# Fitting a Helical Minibinder to an Acidic TPR Surface

A tyrosine sits among glutamates on one helix of the target, a TPR repeat protein from an unclassified Geomicrobium. The binder, an 83-residue miniprotein, lays its second helix across this tyrosine and the acidic surface around it. All structures and effects described here come from a structural model and remain plausible but untested predictions.

Target sequence: MAKEVADAGILQDEENEQLYVVKSRLEQDDQPDLAKPDLYRALELNPGNFQAAKSLLDLLFEEEETEEMYRVIEKLRDAGEEDPLYTYYKGKAKHLEDEVEEALVLYEEVRNEIRNDGEAMEEFGYLLIENGRRKDGFEALRQAVILQEDNAGLAAYVERLIQED

Starting binder: SVRRRLEQFQRQFDAIEVVFTRRMNAAYEEYEEAAAATDDPEELDQLSAKYFYKARRARQRYQHDLASTQRRQAAFLERVARR

The two are predicted to dock like this:
Amino acid sequence: MAKEVADAGILQDEENEQLYVVKSRLEQDDQPDLAKPDLYRALELNPGNFQAAKSLLDLLFEEEETEEMYRVIEKLRDAGEEDPLYTYYKGKAKHLEDEVEEALVLYEEVRNEIRNDGEAMEEFGYLLIENGRRKDGFEALRQAVILQEDNAGLAAYVERLIQED
Amino acid sequence: SVRRRLEQFQRQFDAIEVVFTRRMNAAYEEYEEAAAATDDPEELDQLSAKYFYKARRARQRYQHDLASTQRRQAAFLERVARR
């Protein structure tokens, strides 16, 4: 129903980037091969659509397509778009590639933007510990435990770190 | 055919499980090998954090792929039922 309305709208106005964003959201879990072309079209029409950029980068991150993540971020920056969101996604991609030092630099740049995101703070905590900054990493993981309801595995890991201190 | 499509979904589920198991085993083996080569507590902390990160990523990818494949299968079965 909602996809059919979006498809009909696109047939009448192929230049409306919001219709491609709506369509991609409906496709995201069951037809991801269709969601990405629609998100790329939305960004081609309006590079400033942060919702479309975030959705595309989330999909690419879940698929661990780091090279494509970098390309998307570079294209957006070349179009004049600058946002801490893109630095954050670049950091996530670097961490996937085990580029710990580079990932940490990027996370530090956006520390304030991610401080209330439990999953980001968990990743930041691992990065800090991986880079030998145990105390800072412990604090980030402690914050992530507070922010993440029902993450027993993380809570147990943090408790073990306390005992070894 | 319906049967061929259902068999394709089953192969996708099987592959998702294989990939998950391989990633979990690889992360653990990497940790075990590196940990056996050091007595340095700081290095052991670094290795465990990397292991936890990799294990978390493997579980997240598994949950994503499983949910996506389940929804595609359900959508397919709904379309068949409408015919």
């Amino acid at each position: 129903m909602a996809k059919e309305v979006a498809d009909a709208g696109i047939l009448q106005d192929e230049e409306n980037e919001q219709l491609y964003v709506v369509k991609s959201r409906l496709e995201q879990d069951d037809q991801p091969d269709l969601a990405k072309p629609d998100l790329y079209r939305a960004l081609e029409l309006n590079p400033g659509n942060f919702q479309a950029a975030k959705s595309l980068l989330d999909l690419l991150f879940e698929e661990e397509e780091t090279e494509e993540m970098y390309r998307v971020i570079e294209k957006l920056r070349d179009a004049g778009e600058e946002d801490p969101l893109y630095t954050y996604y670049k950091g996530k991609a670097k961490h996937l590639e085990d580029e710990v030092e580079e990932a940490l630099v990027l996370y530090e740049e956006v520390r304030n933007e991610i401080r209330n995101d439990g999953e980001a703070m968990e990743e930041f905590g691992y990065l800090l510990i991986e880079n030998g900054r145990r105390k800072d990493g412990f604090e980030a993981l402690r914050q992530a435990v507070i922010l993440q309801e029902d993450n027993a595995g993380l809570a147990a890991y943090v408790e073990r770190l306390i005992q070894e201190d | 055919s319906v049967r061929r499509r259902l068999e394709q979904f089953q192969r996708q589920f099987d592959a998702i499980e294989v990939v998950f198991t391989r990633r979990m085993n690889a992360a653990y083996e990497e940790y075990e090998e590196a940990a056996a080569a050091t007595d340095d507590p700081e290095e052991l902390d670094q290795l465990s954090a990397k292991y936890f990160y990799k294990a978390r990523r493997a579980r997240q990818r598994y949950q994503h792929d499983l949910a996506s494949t389940q929804r595609r299968q359900a959508a397919f079965l709904e379309r068949v039922a409408r015919r």

Each step changes the template, the best design so far. Changed residues always belong to the binder.

## Step 1: Tyr53Arg + Ser68Arg

Following Tyr53Arg + Ser68Arg, the complex is predicted to be far less stable, with no reliable binding geometry. In the template, binder Tyr53 rests against target His95 and Tyr126 and hydrogen-bonds to the Leu96 backbone, whereas Ser68 only grazes target Asp29 and Pro32. Losing the ring is the likelier cause, though the changes are not separated.

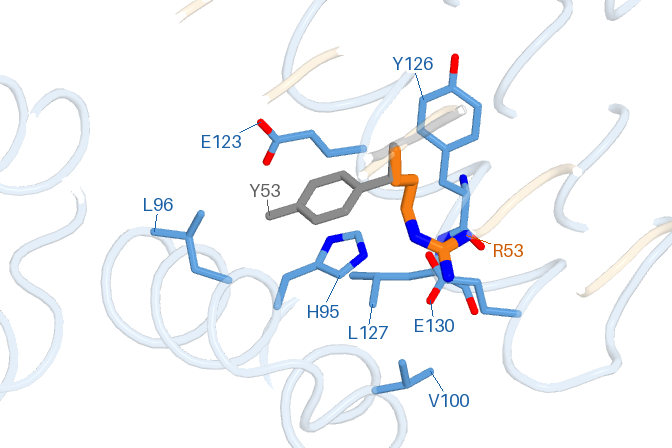
Tyr53Arg laid onto the template's pose near His95, Leu96 and Tyr126, with the old side chain gray, the new one orange and target residues blue. The close-ups each come from a single predicted structure, whose polar contacts are dashed; the description keeps to bonds found in a majority of the models.

## Step 2: Glu42Asp + Ala49Ile

For the Glu42Asp + Ala49Ile variant, predicted affinity declines sharply, and the binder finds no convincing placement. Glu42 only brushes target Gly132, but Ala49 lies against target Tyr126 and Ile129. A branched isoleucine may not fit where a methyl group does.

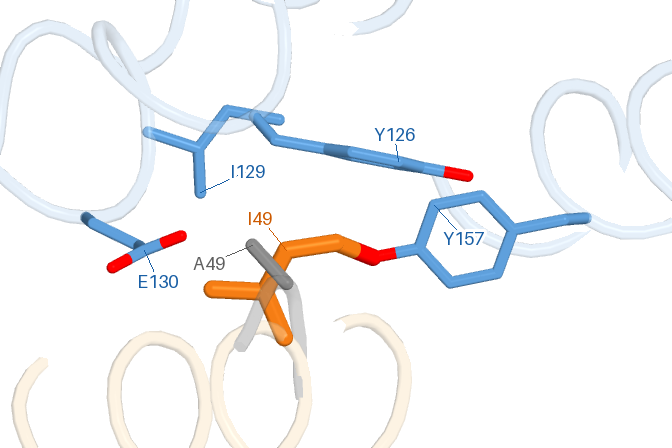
Ala49Ile beside target Tyr126 and Ile129.

## Step 3: Gln63Arg + His64Phe

Following Gln63Arg + His64Phe, the target is expected to be bound far better than by the template. Phe64 keeps the histidine's contact with target Glu62 and also reaches Leu59, a suitable partner for a nonpolar ring. Arg63 makes no lasting contact here, although its charge may suit the acidic surface. Both changes enter the template.

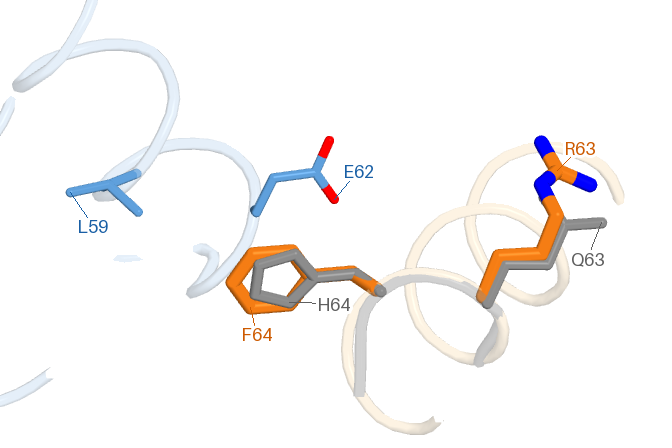
His64Phe and Gln63Arg, with target Leu59 and Glu62.

## Step 4: Asp45Gln + Ala75Leu

Where Asp45Gln + Ala75Leu is made, modelled affinity drops steeply. The salt bridge from Asp45 to target Arg134 becomes a hydrogen bond, and Leu75 touches target Gln31 instead of Asp30. Gln45 also meets target Leu161, and binder Glu42 takes up a salt bridge with Arg134, so the contacts explain the size of the loss poorly.

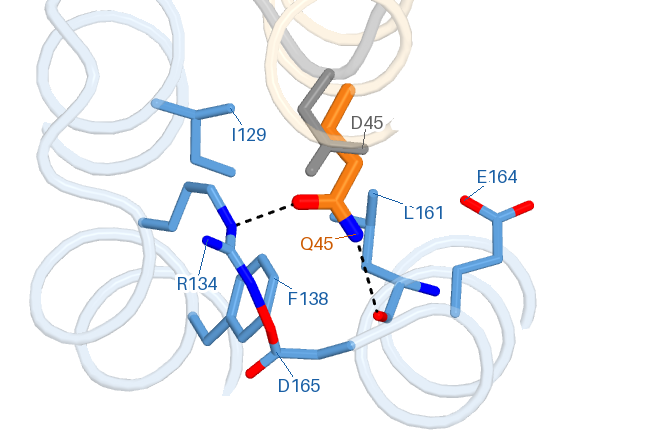
Asp45Gln near target Arg134, Leu161 and Glu164.

## Step 5: Asp45Asn + Arg79Tyr

For the binder carrying Asp45Asn + Arg79Tyr, predicted association is strongly disfavored relative to the template. Asn45 still touches target Arg134 but cannot form a salt bridge. Tyr79 gives up a faint contact with target Asp30, and binder Arg61 loses its hydrogen bond to the target Glu62 backbone. The charge at 45 appears useful despite the like charge of nearby target Glu164.

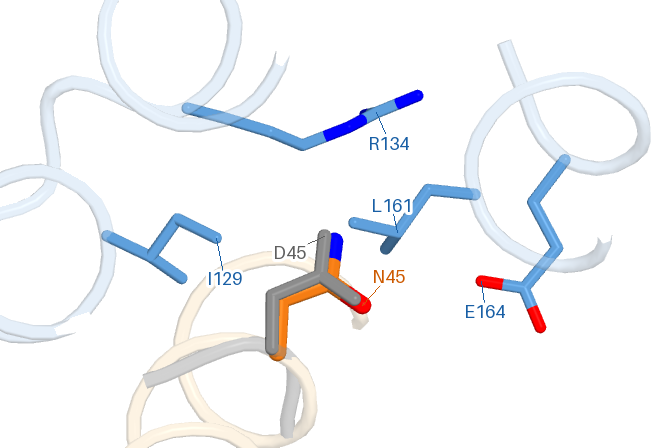
Asp45Asn near target Arg134 and Glu164.

## Step 6: Gln46Thr + Phe52Val

Following Gln46Thr + Phe52Val, the modelled complex is much less stable. Thr46 keeps target Glu130 and trades Gly132 for a hydrogen bond to the Ile129 backbone. Val52 still touches target Tyr126 and Tyr157, and new hydrogen bonds appear elsewhere. The contacts reveal no clear defect, but valine offers those tyrosines no ring, and both new residues are β-branched, which helices tend to disfavor.

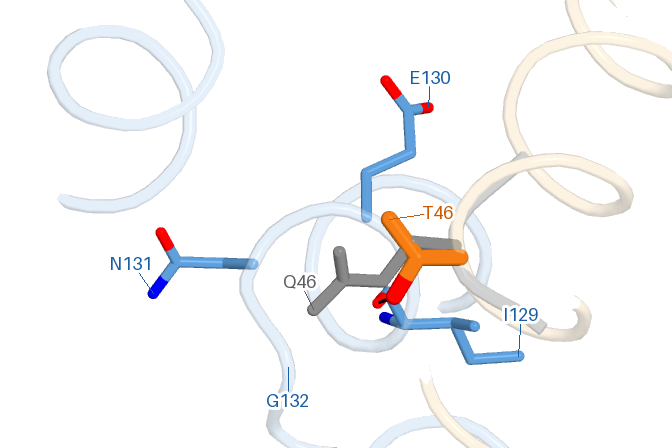
Gln46Thr beside target Ile129, Glu130 and Gly132.

## Step 7: Phe52Ile + Tyr53Lys + Arg61Asn

For the Phe52Ile + Tyr53Lys + Arg61Asn variant, computed affinity falls heavily, and no dependable pose emerges. The changes remove both rings that meet target Tyr126 and shorten the side chain that bonds to the target Glu62 backbone. Their separate costs are unknown.

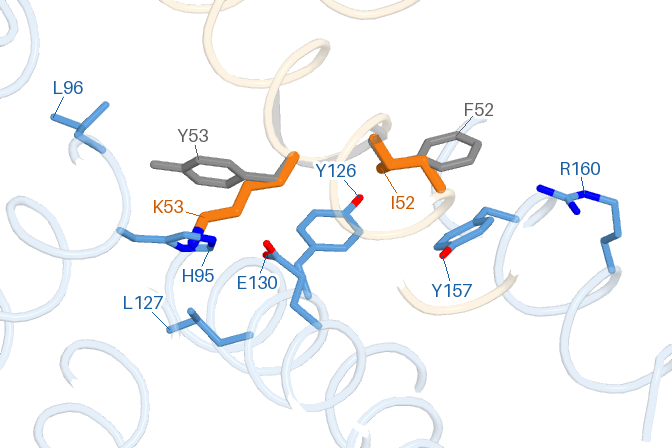
Tyr53Lys and Phe52Ile laid onto the template's pose near target His95, Tyr126 and Tyr157.

## Step 8: Asp39Gly + Ser48Glu + Phe52His

Following Asp39Gly + Ser48Glu + Phe52His, the model has the target bound better than by the template. Ser48 hydrogen-bonds to target Tyr157; the longer Glu48 lies against that ring and forms a salt bridge with target Arg160. His52 preserves ring contact with both target tyrosines, and loop position 39 stays off the interface. The new charge pair is a plausible contributor, and all three changes are carried forward.

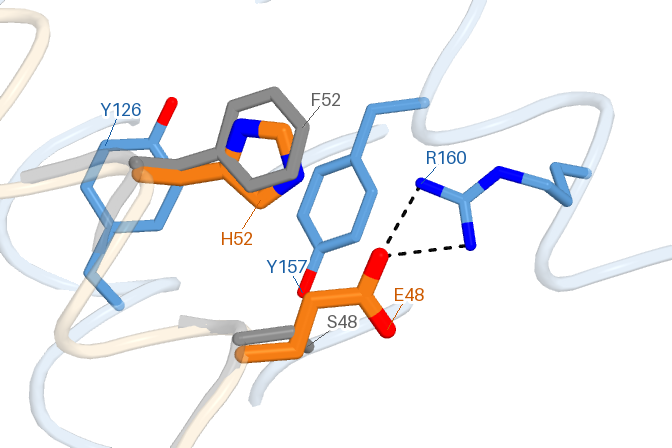
Phe52His and Ser48Glu with target Tyr126, Tyr157 and Arg160.

## Step 9: Ile16Thr + Tyr53Ala

Where Ile16Thr + Tyr53Ala is made, predicted affinity plunges and the placement becomes uncertain. Alanine can neither span target His95 and Tyr126 nor supply the tyrosine's hydrogen bond. Ile16, on the first helix, has no steady target contact, though its replacement could affect the binder's fold.

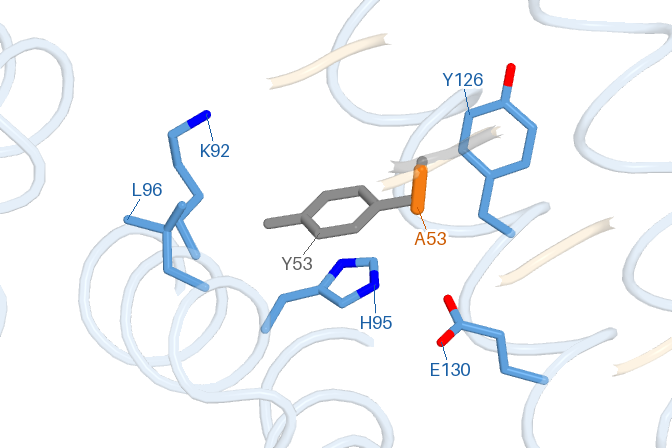
Tyr53Ala laid onto the template's pose near target His95, Leu96 and Tyr126.

## Step 10: Glu48Asn + Tyr53Glu + Arg57Leu

For the binder carrying Glu48Asn + Tyr53Glu + Arg57Leu, computed association is heavily disfavored, without a trustworthy pose. The charges pairing Glu48 with target Arg160 and Arg57 with target Glu64 both disappear. Meanwhile a carboxylate replaces the ring at 53, on an already acidic surface.

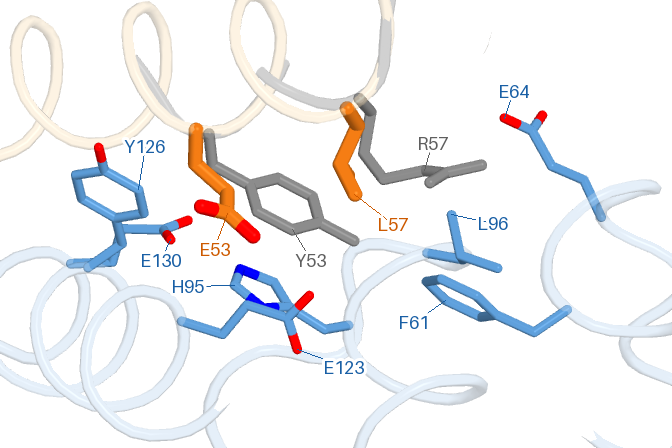
Tyr53Glu and Arg57Leu laid onto the template's pose near target Phe61, Glu64, His95 and Tyr126.

## Step 11: Arg23Lys + Phe64Val

Following Arg23Lys + Phe64Val, the complex is predicted to be less stable. Lys23 keeps the charge but not the salt bridge to target Glu64, and Val64 loses touch with target Leu59 and Glu62. Binder Tyr53 also loses its hydrogen bond. Both replacements may simply lack reach.

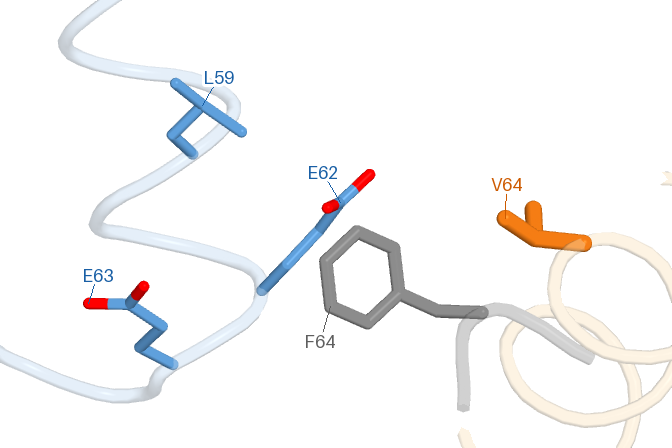
Phe64Val near target Leu59 and Glu62.

## Step 12: Arg56Leu + Arg61Lys

For the Arg56Leu + Arg61Lys variant, predicted affinity improves. Leu56 surrenders salt bridges to target Glu119, Glu122 and Glu123, but stays against Glu122 and adds nonpolar contact with Tyr126. Binder Gln60 now hydrogen-bonds to Glu119 and Glu123, and binder Arg57 gains a salt bridge with target Glu62. Lys61 bonds to the Glu62 backbone, which Arg61 by now only skims.

Exposed salt bridges compete with water and may be worth less than this combination of packing and hydrogen bonds. The pair joins the template.

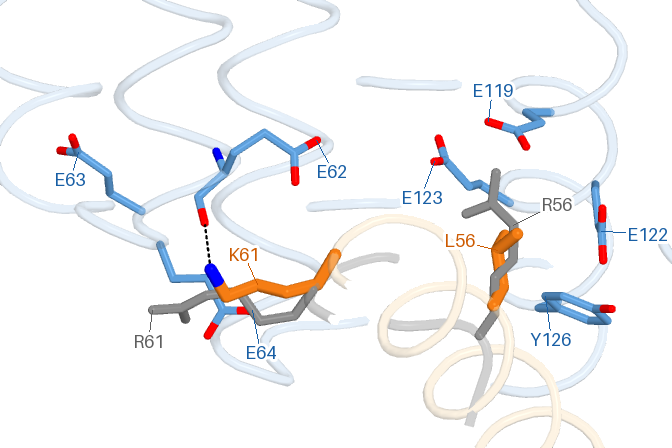
Arg56Leu and Arg61Lys with target Glu62, Glu119, Glu122, Glu123 and Tyr126.

## Step 13: Tyr53Val + Arg71Tyr

Following Tyr53Val + Arg71Tyr, the target is expected to be bound far worse than by the template. Val53 touches target His95, Tyr126 and Leu127 but cannot hydrogen-bond to Leu96. Tyr71 forfeits the salt bridge to target Asp29, and binder Lys50 loses its own to target Asp98. Nonpolar contact alone seems a poor substitute for tyrosine.

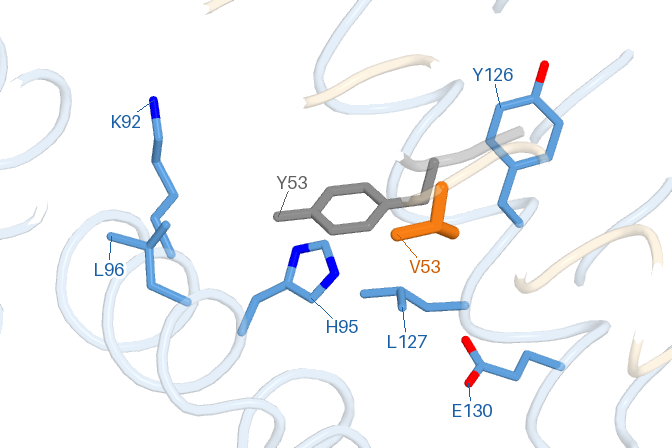
Tyr53Val among target His95, Leu96, Tyr126 and Leu127.

## Step 14: Arg23Tyr + Arg57Ala

Where Arg23Tyr + Arg57Ala is made, modelled affinity slips a long way and the binder adopts a different pose. Both arginines pair with target Glu64, and Arg57 also pairs with Glu62 and lies against Phe61 and Leu96. Neither replacement holds a contact, suggesting that the arginines help position the binder.

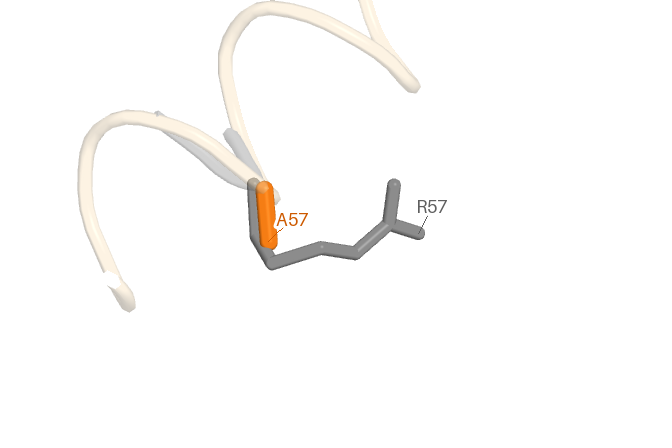
Arg57Ala, with the old binder laid onto the new pose and no target residue close enough to draw.

## Step 15: Tyr53Glu + Phe64Pro + Arg71Gly

For the binder carrying Tyr53Glu + Phe64Pro + Arg71Gly, predicted association is greatly disfavored, and no credible pose remains. The side chains that meet target His95, Leu59 and Asp29 are all replaced. Proline and glycine may also destabilize the binding helix.

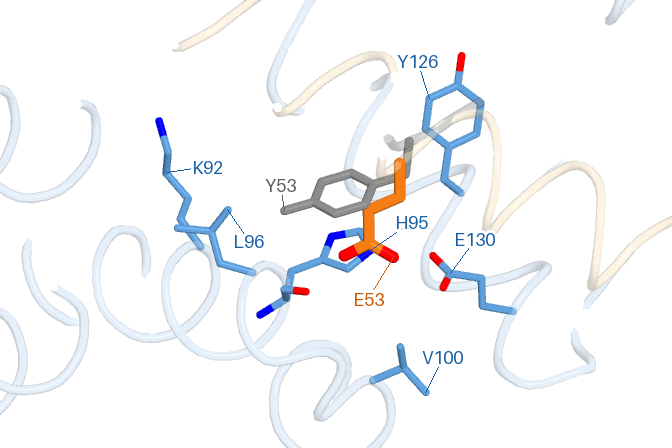
Tyr53Glu laid onto the template's pose near target His95, Leu96 and Tyr126.

## Step 16: Leu56Tyr + Ala75Val

Following Leu56Tyr + Ala75Val, the modelled complex is about equally stable. Tyr56 keeps target Glu122 and Tyr126 and hydrogen-bonds to Glu123, while position 75 remains peripheral. The gain may be offset as binder Gln60 loses its bond to Glu123 and binder Arg63 loses a salt bridge it has acquired with target Glu119. The template stands.

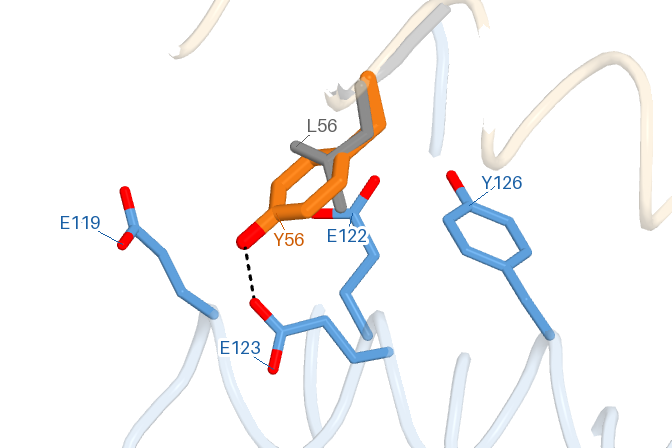
Leu56Tyr with target Glu122, Glu123 and Tyr126.

## Step 17: Glu42Trp + Ala49Val + Lys61Glu

For the Glu42Trp + Ala49Val + Lys61Glu variant, computed affinity declines severely and the pose shifts. None of the new residues holds a target contact. Valine, like isoleucine, may crowd target Tyr126 and Ile129, while Glu61 puts negative charge where the template approaches target Glu62.

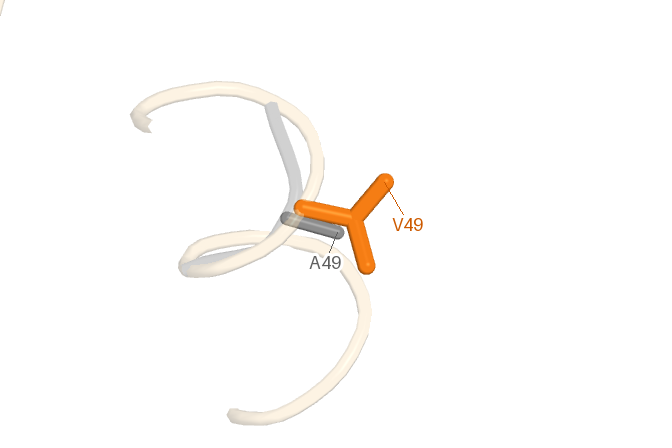
Ala49Val, with the old binder laid onto the new pose and no target residue within drawing range.

## Step 18: Asp45Ser + Ala49Asn

Following Asp45Ser + Ala49Asn, the target is predicted to be bound worse than by the template. Ser45 reduces the salt bridge with target Arg134 to a hydrogen bond. Asn49 is accommodated against target Tyr126 and Ile129, bonding to the Tyr126 backbone and to Tyr157, but binder Gln60 and Lys61 lose hydrogen bonds. The missing charge again may contribute.

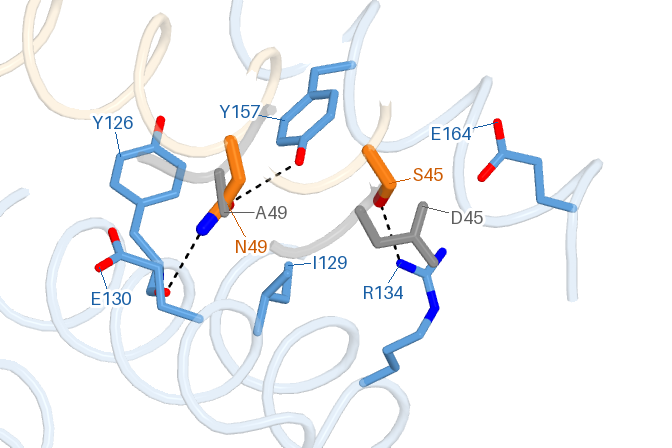
Ala49Asn and Asp45Ser with target Tyr126, Ile129, Arg134 and Tyr157.

## What this target wants from a binder

The best design is the template from step 12, carrying Asp39Gly + Ser48Glu + Phe52His + Arg56Leu + Arg61Lys + Gln63Arg + His64Phe. It is predicted to bind far better than the starting design, with a confidently modelled interface.

Final binder: SVRRRLEQFQRQFDAIEVVFTRRMNAAYEEYEEAAAATGDPEELDQLEAKYHYKALRARQKYRFDLASTQRRQAAFLERVARR

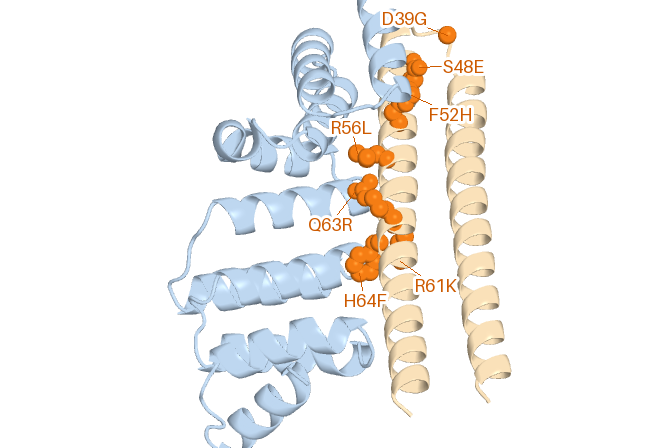
The final complex, with the target pale blue, the binder pale orange and side chains that differ from the start as orange spheres.

Because changes come in groups, each positional preference is an inference. The predictions favor a close fit around target Tyr126: a small alanine at binder position 49, a ring at 52, tyrosine at 53, and leucine or tyrosine at 56. Tyr53 has the most consistent support, since every variant lacking it fares far worse. Farther along, phenylalanine at 64 suits target Leu59.

Around this core, they favor matched charges. Binder Asp45 and Glu48 face target Arg134 and Arg160, while binder Arg23, Lys50, Arg57 and Arg71 meet target carboxylates. Near target Glu119 and Glu123, hydrogen bonds from binder Gln60 appear to suffice in place of Arg56's salt bridges.

The predictions argue against replacing Tyr53, placing β-branched residues at 49 or 52, shrinking Phe64, neutralizing Asp45, or removing the arginines that meet target Glu64.